A nanobody against a Micrococcaceae helix-turn-helix regulator

A methionine, with its flexible, oily side chain, sits beside a leucine and an alanine in a helical part of the target, a helix-turn-helix transcriptional regulator from Micrococcaceae. The site also takes in neighboring loops and a stretch bearing glutamates. Structures here are modelled, and whether a change strengthens binding, weakens it or leaves it alone is decided by calculation, not experiment.

Target sequence: MRLKNRDLLRAMVIVQEDVDTARKTGRPIPASKTPQRALADRAGVTGGFINHLTSGRRKSCEPRTAERISEALQIPLDVLFDSDETHGRSKKVSPKK

Starting nanobody: EVQLVESGGGLVQPGGSLRLSCAASGYFFLVRFIGWYRQAPGKGREFVAAIFRDGVTAYADSVKGRFTISRDNSKNTVYLQMNSLRAEDTAVYYCAANLPGSSRVMYWGQGTQVTVSS

Predicted complex (target, then binder):
């Protein structure tokens, strides 16, 4: 499944920008954000895998991994991920896996 | 259930401004986050901005610095202030809320058209 809305994912997961901002301003990292290692553990992947998704180096993942990420972040799968089908198809039924 | 009603869309020249409103009814204080997505013709819905229950805001890179999301809890309303509008901002803008319940759902408004044309 392809990652859709990478900026929303980055809003829900602690990224380096958040650490840098917290250091510069003296404010804590927002409690609403999940550490990358915690998300990786819940999704059954490495922390590096999550970092590659948030940075854009990785644009897709296996359907089971996408489901686990969506469950861990408590948002619908189709808000974060699209199927790996080619763009330009006029209509799509929400896939059930 | 949550009902969402968008307003404030319209036609504006490049460089102009618009303010979108999303009035929510029902369980507004229970939402985890509420925000804005947009859909240009022939494209999927793209994340624009969100505000979380704790007040944290997030923006798509394409709108950062130009758009500001805010919330007025006394009116159960979320606003998107859109400045320095460009032709590529032309889309239907949808308000959406994530309600953490028995089934991690998103509630969508009907959309409001924003057209940026010279």
């Amino acid at each position: 499944m392809r990652l859709k809305n990478r900026d929303l994912l980055r809003a829900m997961v602690i990224v380096q920008e958040d650490v840098d901002t917290a250091r510069k301003t003296g404010r804590p990292i927002p409690a609403s954000k999940t550490p990358q290692r915690a998300l990786a553990d819940r999704a059954g992947v490495t922390g590096g895998f999550i970092n590659h998704l948030t940075s854009g180096r990785r644009k897709s993942c296996e359907p089971r991994t996408a489901e686990r990420i969506s469950e861990a972040l408590q948002i619908p799968l189709d808000v974060l991920f699209d199927s790996d089908e080619t763009h330009g198809r006029s209509k799509k039924v929400s896939p059930k896996k | 259930e949550v009902q969402l009603v968008e307003s404030g869309g319209g036609l504006v020249q490049p460089g102009g401004s618009l303010r979108l409103s999303c009035a929510a009814s029902g369980y507004f204080f229970l939402v985890r986050f509420i925000g804005w997505y947009r859909q240009a013709p022939g494209k999927g819905r793209e994340f624009v901005a969100a505000i979380f229950r704790d007040g944290v805001t997030a923006y798509a890179d394409s709108v950062k610095g130009r758009f500001t999301i805010s919330r007025d809890n006394s009116k159960n309303t979320v606003y998107l202030q859109m400045n320095s509008l460009r032709a590529e901002d032309t889309a239907v803008y949808y308000c959406a809320a994530n309600l953490p319940g028995s089934s991690r759902v998103m509630y969508w408004g009907q959309g409001t058209q924003v057209t940026v044309s010279s």

Numbering runs sequentially along each chain, not by an antibody scheme. At the start, the nanobody's CDR2 lays F52 against target A11 and M12, while its D54 and V56 reach the target's P30–K33 loop. Framework F47 covers target N5, D7 and L8. CDR1 and CDR3 meet the target between E71 and V79. Every change is in the nanobody, and each mutant is made from and compared with the best so far, the working design.

R104M, in CDR3, leaves predicted binding about the same. The arginine lies against target E71 and Q74, and methionine keeps E71 while trading Q74 for I75 and P76. Nanobody F47 loses its hold on target N5's hydrogen bond and on D7. Gains and losses may cancel, and R104 stays.

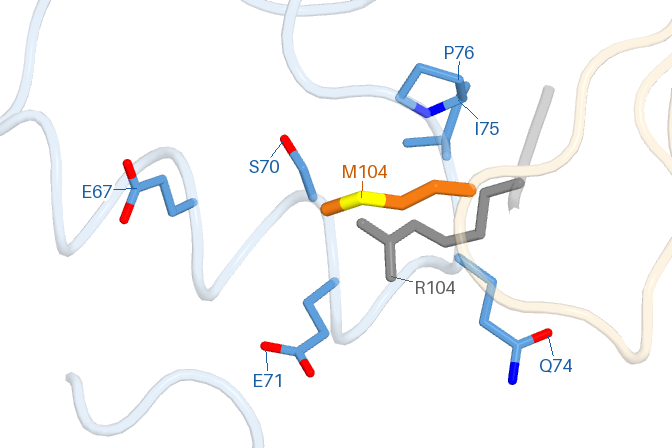
R104M near target E71, Q74, I75 and P76, with the old side chain gray, the new one orange and target residues blue. The close-ups each come from a single predicted structure, whose polar contacts are dashed; the discussion ignores those that don't recur across predictions.

D54T, in CDR2, also makes little difference to predicted binding. The aspartate hydrogen-bonds to target S32, whereas threonine finds no lasting partner. The nanobody shifts, with its F33 moving from target I75 to P76 and its Y37 gaining a hydrogen bond to target D78, which may compensate. D54 is retained.

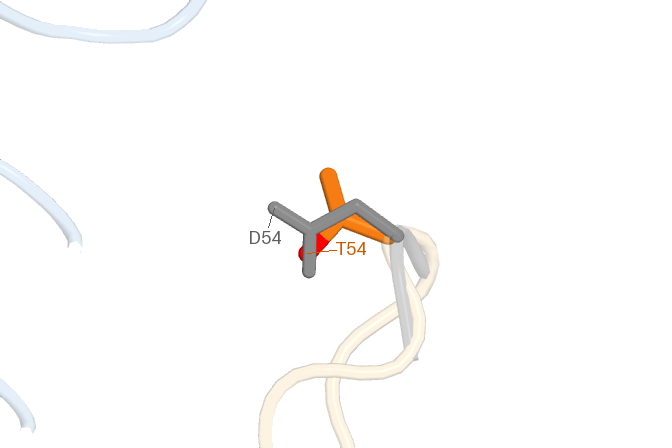
D54T, with the old binder laid onto the new pose and no target residue near enough to draw.

With V56N, in CDR2, predicted binding is stronger. Valine only rests against target P30. Asparagine keeps that contact and hydrogen-bonds to target S32 and the backbone of A11, while nearby D54 gains a bond to the backbone of target A31. An amide can both donate and accept hydrogen bonds, which plausibly suits this junction of helix and loop. The mutant becomes the working design.

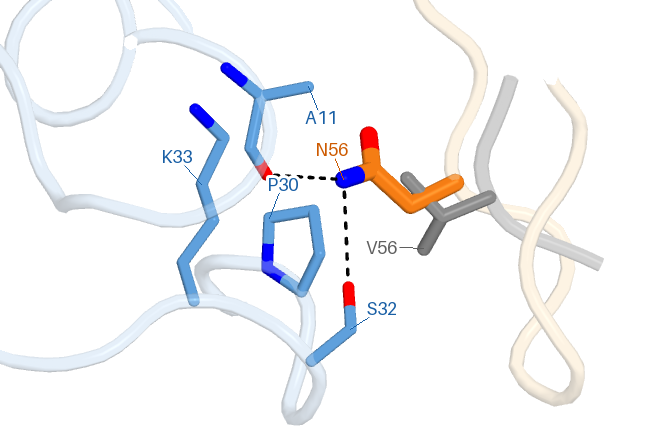
V56N among target A11, P30, S32 and K33.

F52W gives roughly unchanged predicted binding. Phenylalanine now touches target A11, M12 and S32, and the larger tryptophan ring reaches L8 as well. In CDR3, N98 picks up a hydrogen bond to the backbone of target Q74. The extra contact brings no clear benefit, so the change is not kept.

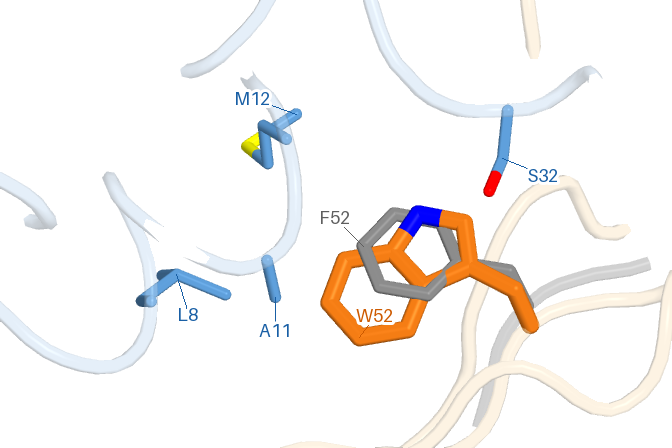
F52W beside target L8, A11, M12 and S32.

After N56S, predicted binding is much as before. The shorter serine still touches target P30 but lacks asparagine's hydrogen bonds to A11 and S32, and nanobody D54 lets go of S32. The bond from N98 to target Q74 appears here too and may offset the losses. The working design keeps N56.

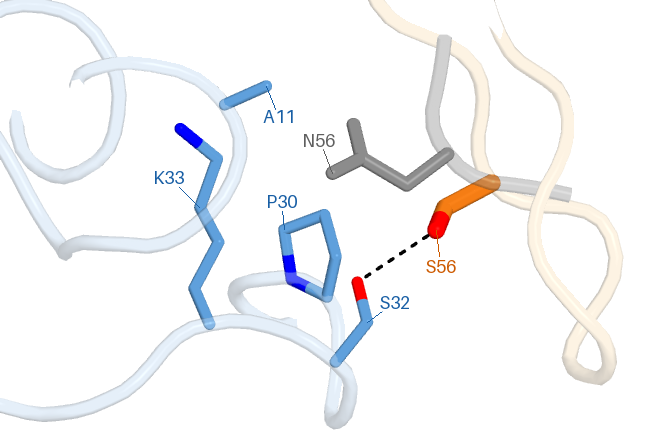
N56S with target A11, P30, S32 and K33.

A58G, in CDR2, yields stronger predicted binding. Alanine only grazes target D7 and A11, and glycine grazes A11 alone. Removing the methyl group may let CDR2 settle more comfortably against the helix. Nanobody N98 again bonds to target Q74, but it does so in mutants with no gain as well, so the contacts leave the cause uncertain. G58 joins N56 in the working design.

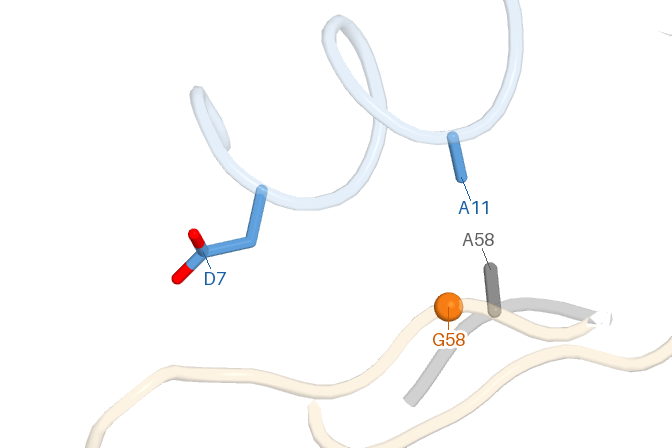
A58G opposite target D7 and A11.

F52W, now made with G58 in place, strengthens predicted binding. As before, tryptophan adds target L8 to phenylalanine's contacts with A11, M12 and S32. Nanobody N56 gains contact with target K33, while F33 leaves target M12. Only position 58 distinguishes this from the earlier F52W mutant, which suggests that glycine helps the bigger ring seat well. The working design now carries F52W/V56N/A58G.

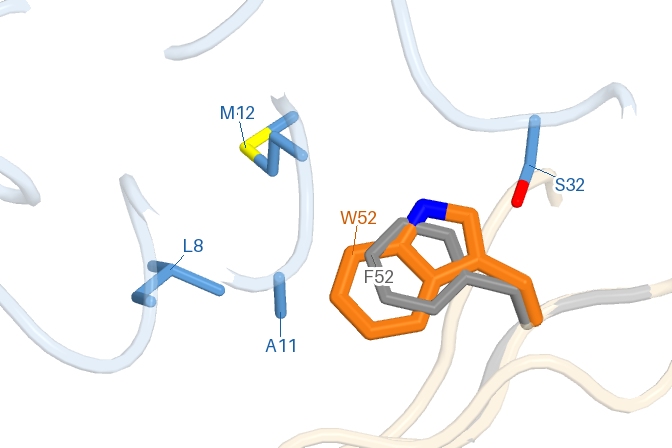
F52W in the G58 background, with target L8, A11, M12 and S32.

S103G, in CDR3, has no appreciable effect on predicted binding. Neither serine nor glycine touches the target consistently, so the hydroxyl seems to contribute little. S103 remains.

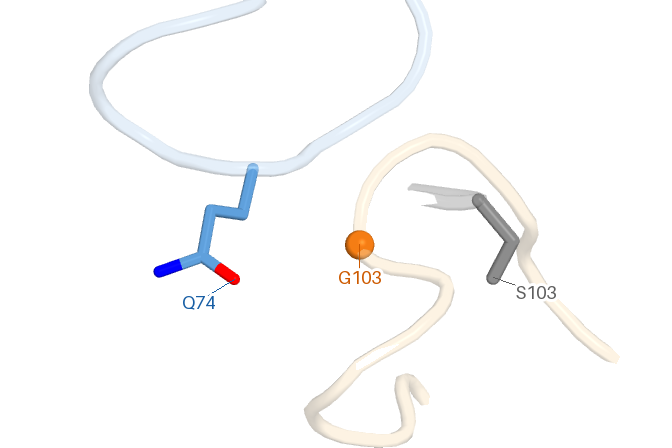
S103G near target Q74, with the old binder laid onto the new pose.

Predicted binding is weaker for N98T. Asparagine's hydrogen bond to the backbone of target Q74 disappears, and the shorter, branched threonine merely brushes Q74 and P76. Nanobody R104 also loses a salt bridge it has by now formed with target E67, along with its contacts to E71 and Q74. New contacts from R32, S103 and M106 apparently fail to make up for this, and N98 stays.

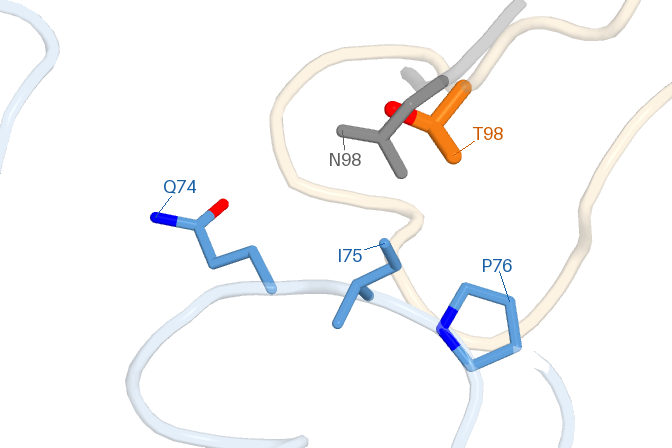
N98T facing target Q74, I75 and P76.

N98H likewise weakens predicted binding. Histidine preserves the hydrogen bond to the backbone of target Q74 and adds contact with I75, so the contacts do not explain the drop. The ring may fit less easily than the compact amide. The mutant is set aside.

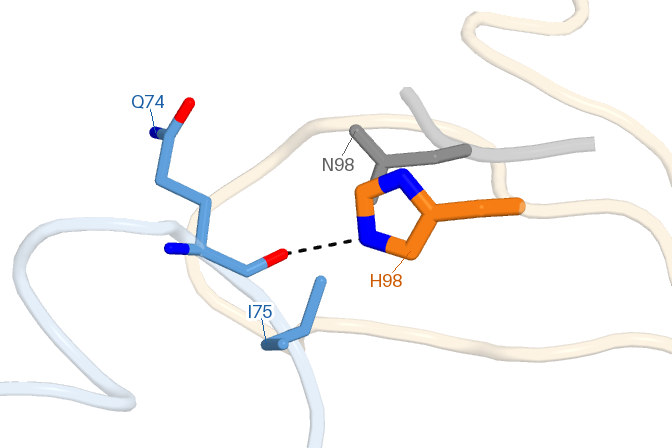
N98H next to target Q74 and I75.

D54H makes predicted binding much weaker. In the working design, the aspartate sits against target S32 and hydrogen-bonds to its side chain and to the backbone of A31 and S32. Histidine holds none of this, and nanobody N56 loses target K33. A small carboxylate is well suited to accepting bonds from backbone NH groups and a hydroxyl, a role the bulkier ring probably cannot fill. D54 is kept.

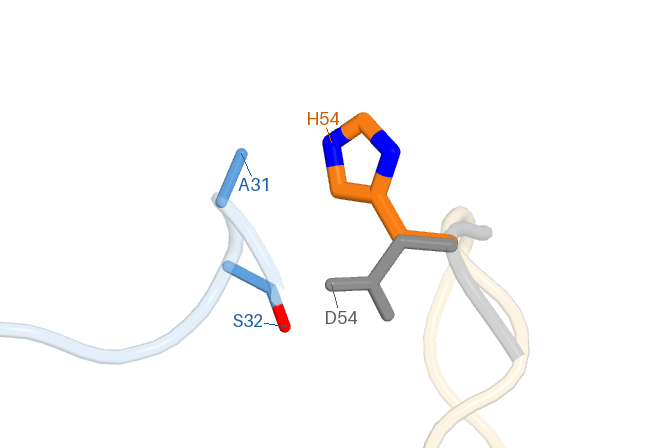
D54H by target A31 and S32, with the old binder laid onto the new pose.

For W52M, predicted binding is far weaker. Methionine still reaches target L8 and M12 but gives up tryptophan's contacts with A11 and S32. The nanobody slips to a different position, breaking hydrogen bonds from its R32 to target Q74 and from its F47 to target N5. A thin, flexible chain seems a poor substitute for a broad ring, even though both are hydrophobic. W52 stays.

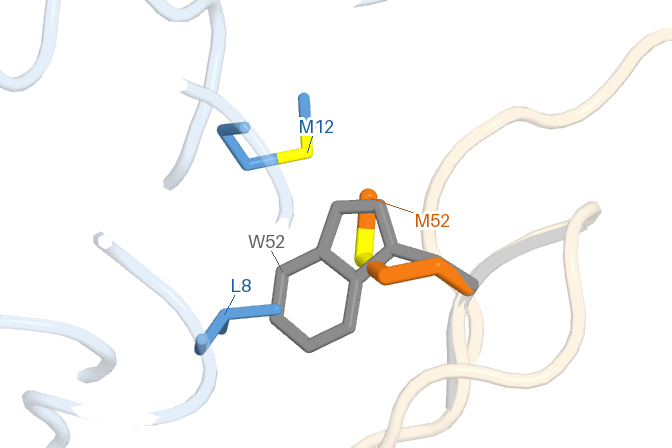
W52M with target L8 and M12, the old binder laid onto the new pose.

N56V leads to much weaker predicted binding. The model can no longer place the nanobody reliably, so there are no new contacts to read. Valine's side chain cannot make asparagine's hydrogen bonds to target A11 and S32. Since the starting design does dock with valine here, the version with W52 and G58 appears more dependent on those bonds. The reversal is dropped.

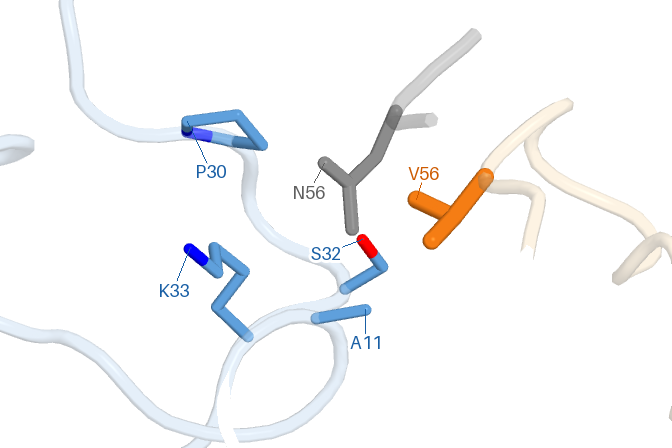
N56V amid target A11, P30, S32 and K33.

With N98I, predicted binding falls sharply. Isoleucine leans on target I75 and P76 but cannot hydrogen-bond to the Q74 backbone. Nanobody R104 moves its salt bridge from target E67 to E71 and loses Q74 and I75. Taken with threonine and histidine, this suggests that the position needs both asparagine's polarity and its shape, and it remains N98.

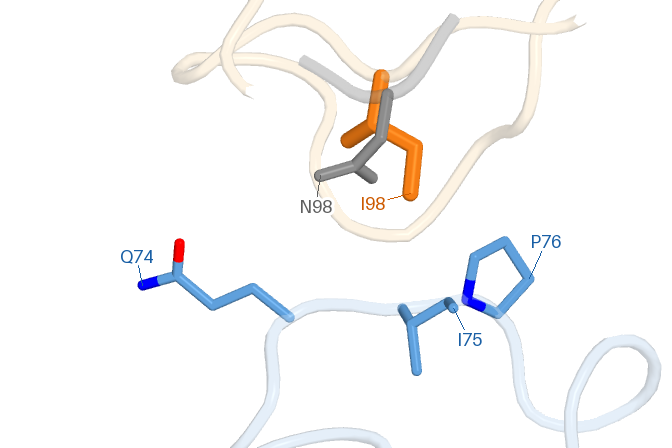
N98I against target Q74, I75 and P76.

N56D gives weaker predicted binding. Aspartate keeps the contact with target P30 and the bond to S32, but loses K33 and the bond to the A11 backbone, probably because it has no NH to donate. Nanobody D54 loses bonds to target A31 and S32, perhaps repelled by a neighboring negative charge, and W52 leaves target L8. The change is not adopted.

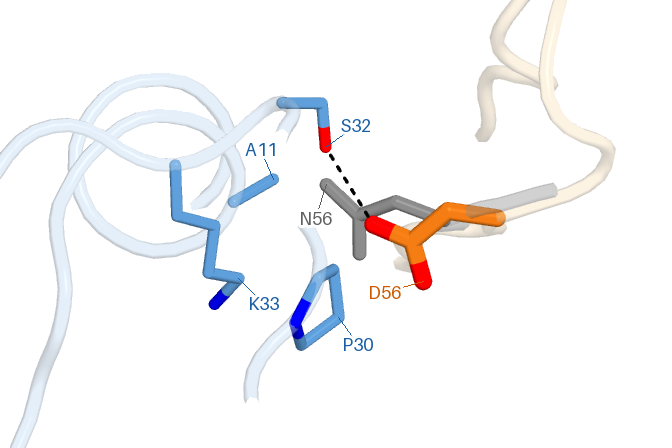
N56D alongside target A11, P30, S32 and K33.

Under G58N, predicted binding is much weaker. Glycine just skims target A11, and with asparagine no trustworthy arrangement of the complex emerges. Given that even alanine does less well than glycine, the likely reason is lack of room against the helix. G58 stays.

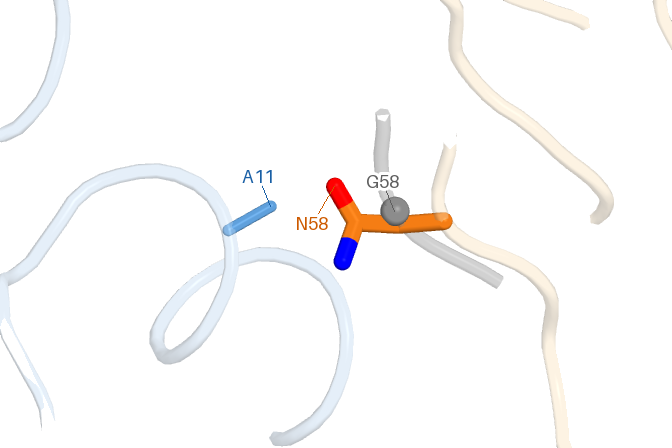
G58N close to target A11.

D54S weakens predicted binding greatly. Serine makes only glancing contact with target S32 in place of aspartate's hydrogen bonds to A31 and S32, and nanobody N56 loses its bond to target A11 and its contact with K33. Threonine is tolerated here in the starting design, so the aspartate seems to matter more once it works alongside N56 in the remodelled CDR2. It is retained.

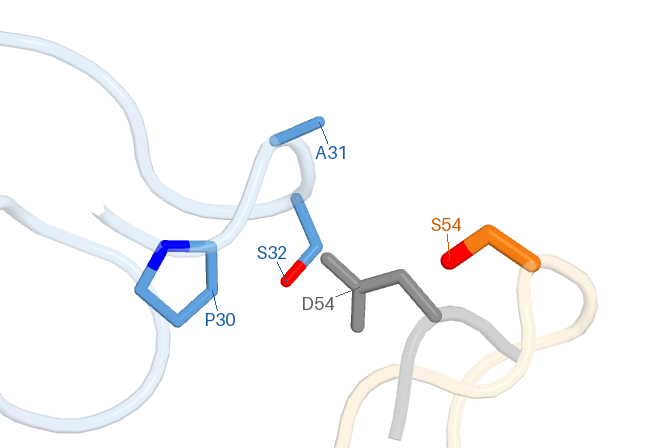
D54S near target P30, A31 and S32.

W52K leaves predicted binding far weaker. Tryptophan covers target L8, A11, M12 and S32, whereas the lysine mutant has no dependable modelled position. Losing the ring and bringing a charge onto a mostly hydrophobic patch are both plausible costs. The working design is unchanged.

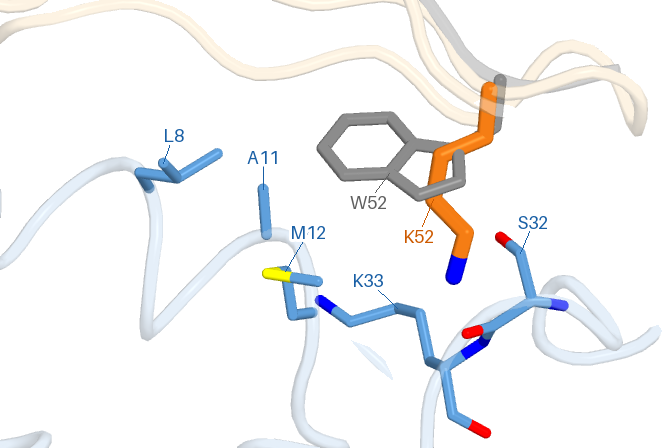
W52K with target L8, A11, M12, S32 and K33, the variant laid onto the earlier design's pose.

Predicted binding is also much weaker with W52P. Again the model cannot settle on a complex. Proline is probably too small to span the patch from target L8 to S32, and its constrained backbone may distort CDR2. W52 is kept.

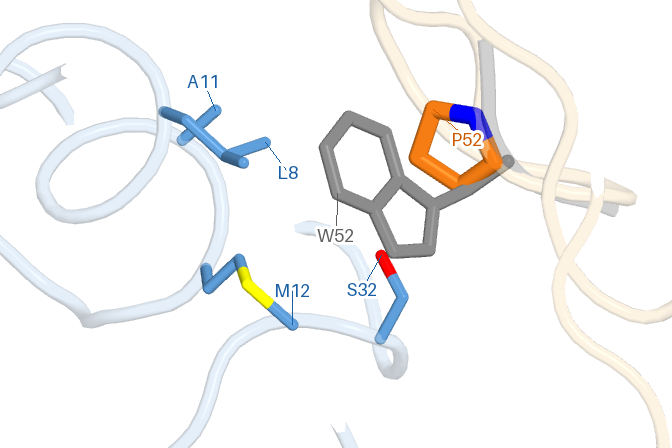
W52P with target L8, A11, M12 and S32, the variant laid onto the earlier design's pose.

The best design overall is F52W/V56N/A58G, with a confidently modelled interface and far stronger predicted binding than the start.

Final nanobody: EVQLVESGGGLVQPGGSLRLSCAASGYFFLVRFIGWYRQAPGKGREFVAAIWRDGNTGYADSVKGRFTISRDNSKNTVYLQMNSLRAEDTAVYYCAANLPGSSRVMYWGQGTQVTVSS

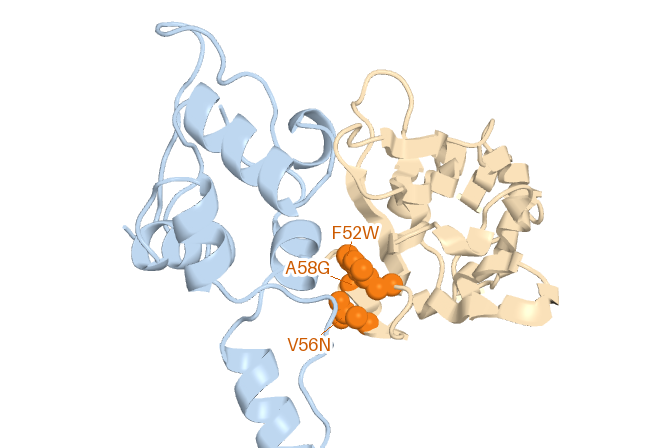
The final complex, with the target pale blue, the nanobody pale orange and side chains that differ from the start as orange spheres.

The predictions favor a CDR2 whose residues work together. Position 52 needs a broad aromatic ring over target L8, A11 and M12, ideally tryptophan paired with glycine at 58. Aspartate at 54 holds the target loop at A31 and S32, and a neutral asparagine at 56 links that loop to the backbone of target A11. In CDR3, asparagine at 98 is favored for reaching the backbone of target Q74. Nanobody R32, F33 and F47 add contacts throughout the final site, but their side chains are untested. Position 103 tolerates glycine, and 104 tolerates methionine in the starting design.

The predictions count against methionine, lysine or proline at 52, added bulk at 58, valine or a negative charge at 56, and branched or ring side chains at 98. They also count against replacing D54 once the rest of CDR2 is in place, since a change that is harmless in one background can matter greatly in another.